The target is a thioredoxin family protein from Cellvibrionales.

Target sequence: MREVVLVTGPNCHLCDLAEDILRPLLKRKNIKMTKRDISSDISLKKKYGLRIPVVLINGGIERDWPFTKLQIAQLLNYS

Starting minibinder sequence: QSKAEQLRTFNRNMEAMQKGFKKKRQKMLDRIAKLEPDSKEAKRARAALKAFEAAFTKMQQRMTDGIDDKLGENL

Structure prediction before any mutation:
């Protein structure tokens, strides 16, 4: 089953907006969404801390904000 | 213009606008990084950044909803 990880952080308004875009889209496609908070993982903070929110898709695809539901859907089709 | 061509044109335009957004956002972040974190100036700059992000997000949503409605995409 394909999985999408949304990398988030504390007090991140854009992360909330990103989740609102992703959750309905991924639910319709029956794709698991997992949120990973940078505050809980030093490696995530070092790699993504200045980039959040970031969408990670199986196969090594990363997409930083900004993005639209159409753009994410297209990435999922190519992955 | 075909449906596929309209989507390709829309995607190209959206990516260009997003590239411009990222460039300006990074400049705003770089300026904030030079300010004393608790200063009034830093607080104003962070508020301006948040407003810029919100405005761009709203514009993105309107454009995406518009093309979705026009072309009957059910995303």
């Amino acid at each position: 089953m394909r999985e999408v990880v949304l990398v988030t952080g504390p007090n991140c308004h854009l992360c909330d907006l990103a989740e609102d875009i992703l959750r309905p889209l991924l639910k319709r496609k029956n794709i698991k969404m997992t949120k990973r908070d940078i505050s809980s993982d030093i490696s995530l903070k070092k790699k993504y801390g200045l980039r959040i929110p970031v969408v990670l898709i199986n196969g090594g695809i990363e997409r930083d904000w900004p993005f639209t539901k159409l753009q994410i859907a297209q990435l999922l089709n190519y992955s | 213009q075909s449906k596929a061509e309209q989507l390709r044109t829309f995607n190209r335009n959206m990516e260009a606008m997003q590239k411009g957004f990222k460039k300006k956002r990074q400049k705003m972040l770089d300026r904030i990084a030079k300010l004393e974190p608790d200063s009034k100036e830093a607080k104003r700059a962070r508020a301006a950044l948040k407003a810029f992000e919100a405005a761009f997000t709203k514009m993105q949503q309107r454009m995406t909803d518009g093309i979705d409605d026009k072309l009957g995409e059910n995303l």

Every structure and every effect on binding described here comes from computation rather than experiment.

Ala54→Asp, in the binder's second helix, is predicted to be beneficial. Alanine has no steady partner, whereas aspartate rests against the target's His13 and hydrogen-bonds to it, which probably explains the gain. Binder Arg25 also picks up target Leu14. This mutant becomes the template, the design on which further substitutions are made and judged.

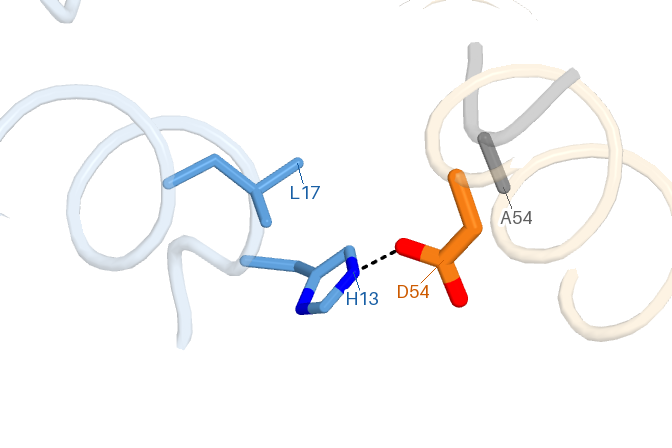
Ala54→Asp near target His13 and Leu17, with the old side chain gray, the new one orange and target residues blue. Throughout, dashed lines are the polar contacts of just the one model drawn; some don't hold up in repeat predictions, and the text doesn't count them.

For Met14→Thr, in the first helix, the predicted effect is negative. Methionine lies against the target's Thr68, while threonine only grazes Thr68 and Gln71. The short, branched side chain seems to lack the necessary reach.

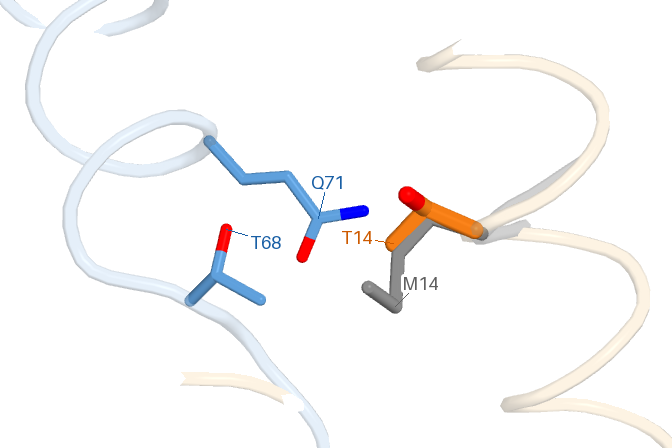
Met14→Thr beside target Thr68 and Gln71.

Gln60→Val, in the second helix, is predicted to be strongly deleterious. Valine still touches target Thr68 but cannot make glutamine's hydrogen bond to the Phe67 backbone, and binder Thr57 loses target Leu17. The likely problem is giving up that bond without adding any packing in return.

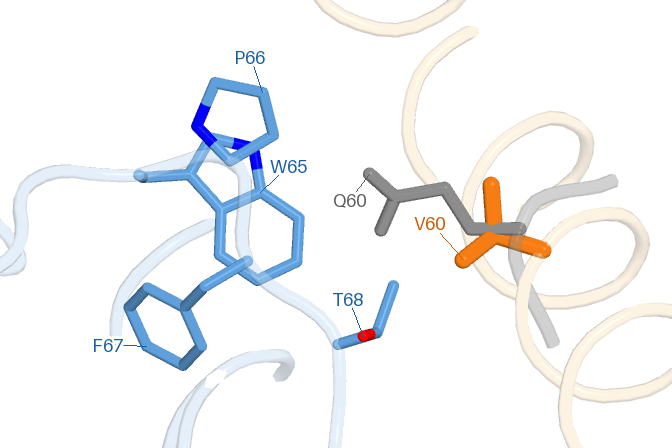
Gln60→Val with target Trp65, Pro66, Phe67 and Thr68.

The double mutant Phe10→Lys/Asp54→Phe has a large negative predicted effect. The first helix loses its aromatic contact with target Leu70, the second loses its hydrogen bond to target His13, and neither replacement finds a steady partner. Binder Thr64 and Asp65 also let go of target Lys69. Either substitution could account for much of the damage.

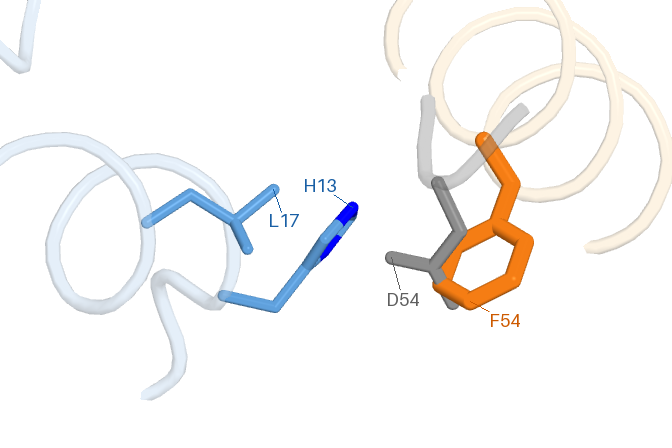
Asp54→Phe near target His13 and Leu17.

Phe10→Met is predicted to be deleterious. Although hydrophobic, methionine does not hold target Leu70 as the ring does, suggesting that a broad, rigid surface suits this spot. Contacts near the binder's C-terminus also shift, with Leu75 releasing target Arg28 and Lys69.

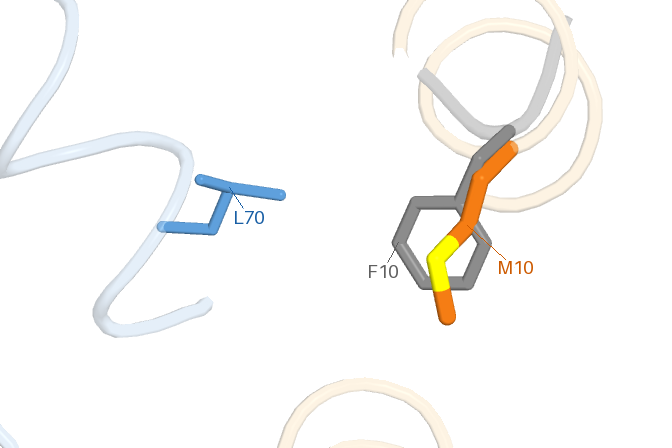
Phe10→Met beside target Leu70.

With Phe10→His/Phe56→Arg, the predicted effect is negative. The smaller, more polar histidine only brushes target Leu70, and arginine in the second helix gives up phenylalanine's contact with target Pro66. Both put polar groups opposite nonpolar side chains, a plausible cost, though their shares cannot be separated.

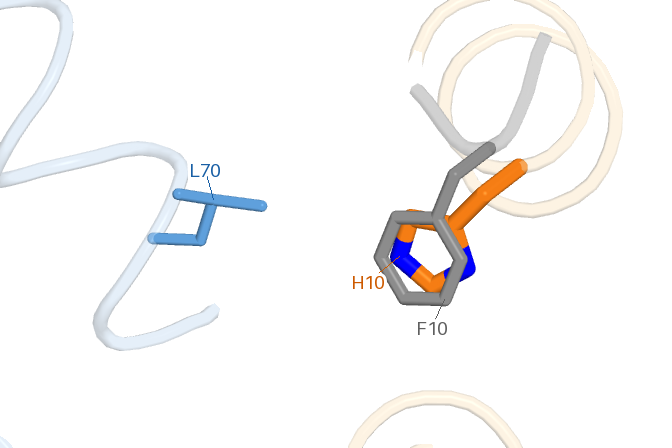
Phe10→His beside target Leu70.

Glu53→Tyr, in the second helix, is predicted to be highly deleterious. Both side chains sit against target Leu14, but binder Arg25 loses its own contact with that leucine. The ring may crowd the arginine out, though the contacts hardly explain so large a penalty.

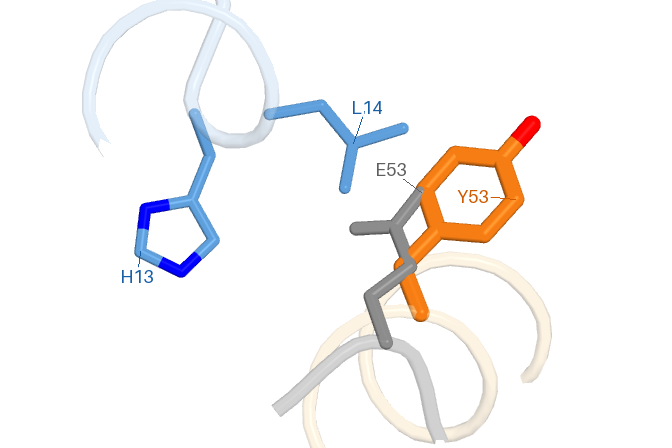
Glu53→Tyr with target His13 and Leu14.

Leu7→Asp/Lys50→Arg, one substitution in each helix, is predicted to be deleterious. Arginine leans on target His13 just as lysine does, while aspartate loses leucine's faint touch on target Leu70. Binder Phe10 also comes off Leu70, so a charge may unsettle this hydrophobic patch, but neither substitution is tested alone.

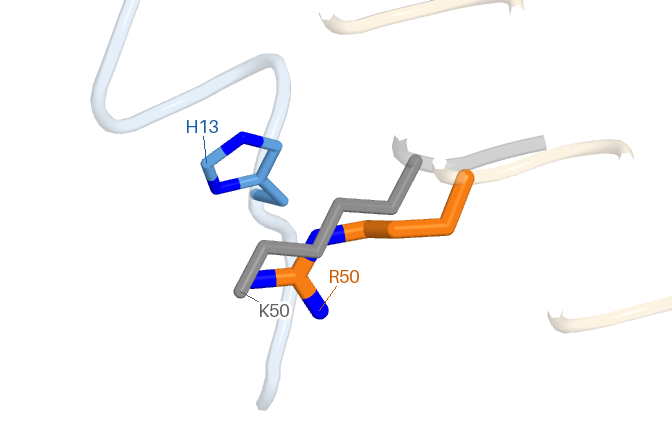
Lys50→Arg next to target His13.

The predicted effect of Asn11→Ile, in the first helix, is negative. Asparagine hydrogen-bonds to target Gln74, whereas isoleucine has no polar side-chain group and scarcely meets it. That missing bond is the simplest explanation, although binder Leu75 also loses its hold on target Arg28 and Lys69.

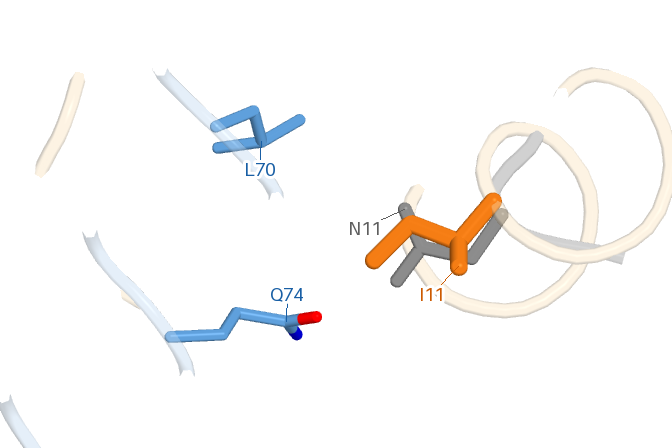
Asn11→Ile with target Leu70 and Gln74.

Gln18→Met, further along that helix, is predicted to be strongly deleterious. Glutamine hydrogen-bonds to the target's Arg63 and Gln71 while resting on Pro66. Methionine is similar in size but lacks the amide, which may be the cause. This mutant cannot be placed reliably on the target, so its contacts are uncertain.

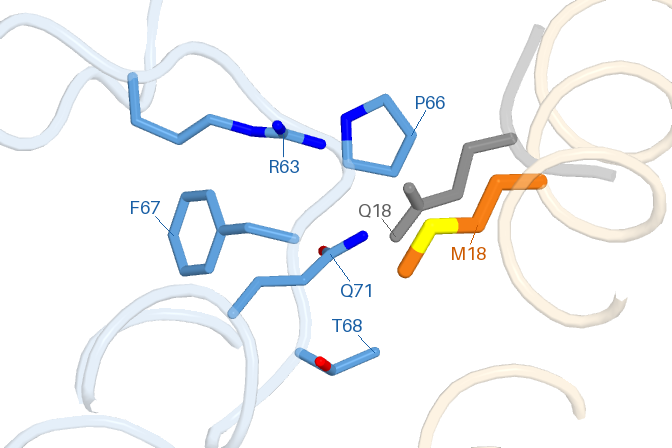
Gln18→Met with target Arg63, Pro66, Phe67, Thr68 and Gln71.

For Phe21→Trp, also in the first helix, the predicted effect is large and positive. In the template, phenylalanine contacts only target Pro66, while tryptophan spans Leu14, Trp65 and Pro66. The larger indole appears to cover this hydrophobic surface more fully. Trp21 joins Asp54 in the template.

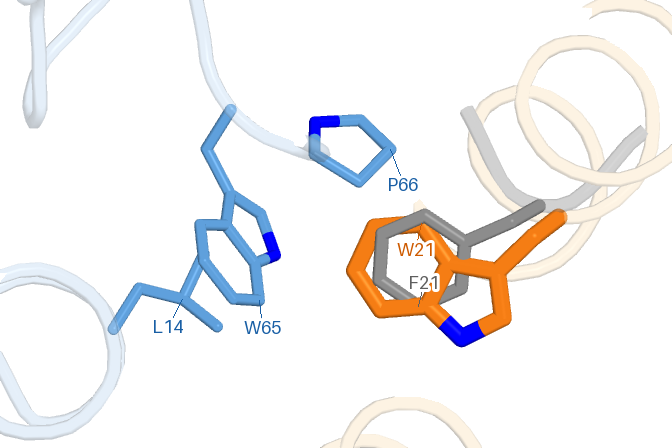
Phe21→Trp with target Leu14, Trp65 and Pro66.

Glu15→Tyr is predicted to be deleterious. This first-helix glutamate forms a salt bridge with target Arg63 and a hydrogen bond with Gln71, and tyrosine makes no lasting contact in their place. A carboxylate seems better matched to this polar, positively charged site than a neutral ring.

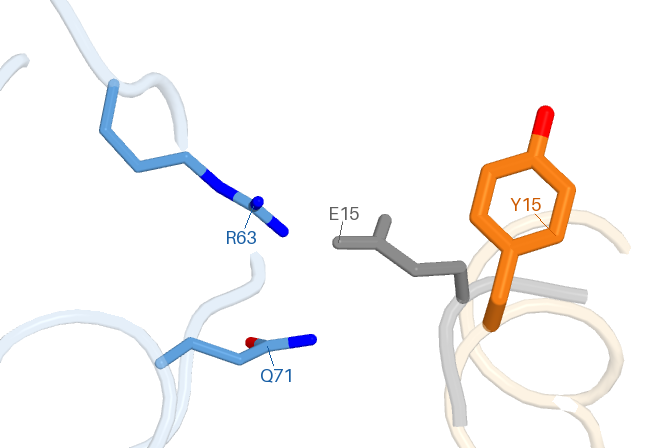
Glu15→Tyr near target Arg63 and Gln71.

Arg25→His/Gln60→Met is predicted to be beneficial. Histidine retains little of arginine's contact with target Leu14. Methionine gives up the hydrogen bond to the target's Phe67 backbone but, unlike valine earlier, reaches Trp65 and Pro66 as well as Thr68. Binder Lys22 meanwhile trades contact with target Pro66 for a hydrogen bond to the Trp65 backbone. The broader packing may repay the lost bond, but the result belongs to the pair, and both substitutions enter the template.

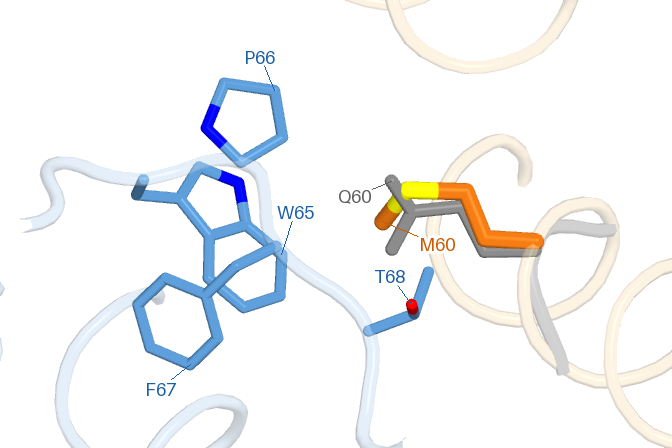
Gln60→Met with target Trp65, Pro66, Phe67 and Thr68.

Gln18→Lys has a strongly negative predicted effect. Lysine keeps the contacts with target Pro66 and Gln71 and even adds a hydrogen bond to the Pro66 backbone, but the bond to Arg63 disappears. Replacing that arginine's partner with another positive charge probably outweighs the addition.

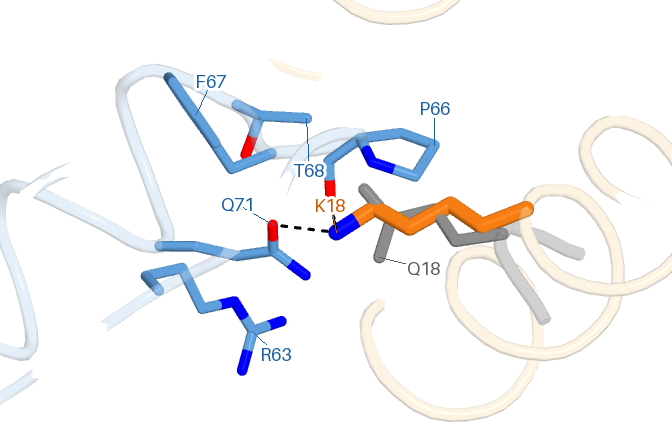
Gln18→Lys among target Arg63, Pro66, Phe67, Thr68 and Gln71.

Met60→Trp is predicted to be highly deleterious. The indole keeps target Pro66 and Thr68 and exchanges Trp65 for Phe67. Some contacts appear elsewhere, but binder Met14 leaves target Thr68, and binder Glu15 loses both target Arg63 and Gln71. The rigid ring may be too bulky to fit without displacing the first helix.

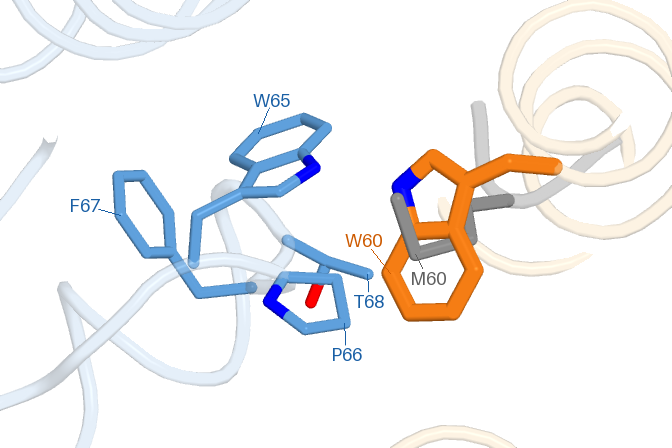
Met60→Trp with target Trp65, Pro66, Phe67 and Thr68.

For Thr64→Phe/Leu75→Tyr, in the second helix and the terminal loop, the predicted effect is large and negative. Phenylalanine keeps target Lys69 and adds Leu70. Tyrosine lies against target Leu25, Lys69 and Ala73, abandoning Leu70 and the hydrogen bond from its own backbone to Arg28. The salt bridge between binder Asp65 and target Lys69 also breaks. The new packing apparently cannot replace these polar links, though neither substitution can be singled out.

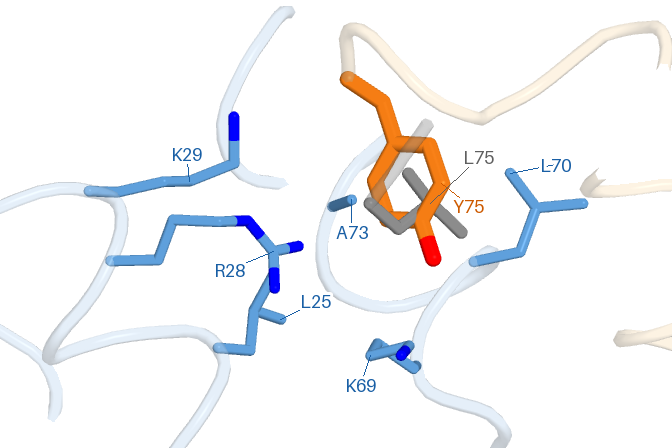
Leu75→Tyr, with the old binder laid onto the new pose, near target Leu25, Arg28, Lys29, Lys69, Leu70 and Ala73.

Gln18→Phe is predicted to be strongly deleterious. The ring settles against target Pro66 and Phe67 but cannot make glutamine's hydrogen bonds to Arg63 and Gln71. Neighbouring contacts rearrange too, with binder Met14 and Met60 losing target Thr68 and Pro66, respectively. Together with the methionine and lysine mutants, this points to a need for the neutral amide.

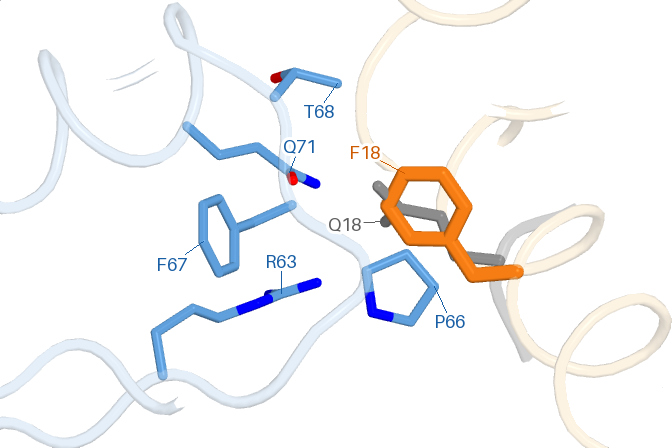
Gln18→Phe among target Arg63, Pro66, Phe67, Thr68 and Gln71.

The best design overall carries Phe21→Trp/Arg25→His/Ala54→Asp/Gln60→Met. It is predicted to bind far better than the start, and its interface is modelled with confidence.

Final sequence: QSKAEQLRTFNRNMEAMQKGWKKKHQKMLDRIAKLEPDSKEAKRARAALKAFEDAFTKMMQRMTDGIDDKLGENL

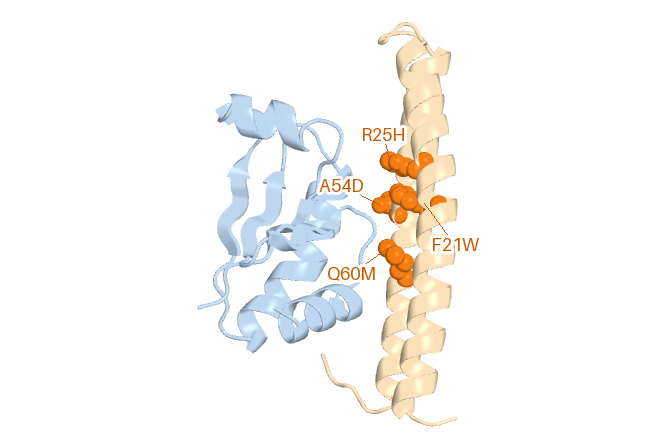
The whole final complex, with the target pale blue, the binder pale orange and side chains that differ from the start as orange spheres.

The predictions favor a binder that covers the target's loop from Trp65 to Thr68 with well-fitted hydrophobic side chains: Met14, Trp21, Phe56 and Met60, the last tested only alongside His25. Size preferences are local, since tryptophan suits binder position 21, while position 60 takes neither tryptophan nor valine well. Binder Phe10 is the preferred partner for target Leu70.

Around that core, the models favor matched polar groups. Binder Gln18, which links target Arg63 and Gln71, tolerates none of the replacements tried, and binder Glu15 engages the same pair. On the binder, Asn11 supplies an amide for target Gln74, and Asp54 a carboxylate for target His13. The links from binder Asp65 to target Lys69 and from the Leu75 backbone to target Arg28 also look worth keeping, on less direct evidence.

The predictions argue against trading these polar contacts for hydrophobic bulk, placing a positive charge beside target Arg63, shortening binder Met14 or putting tyrosine at binder position 53. More tentatively, they disfavor charged side chains at binder positions 7, 10 and 56, which face nonpolar parts of the target.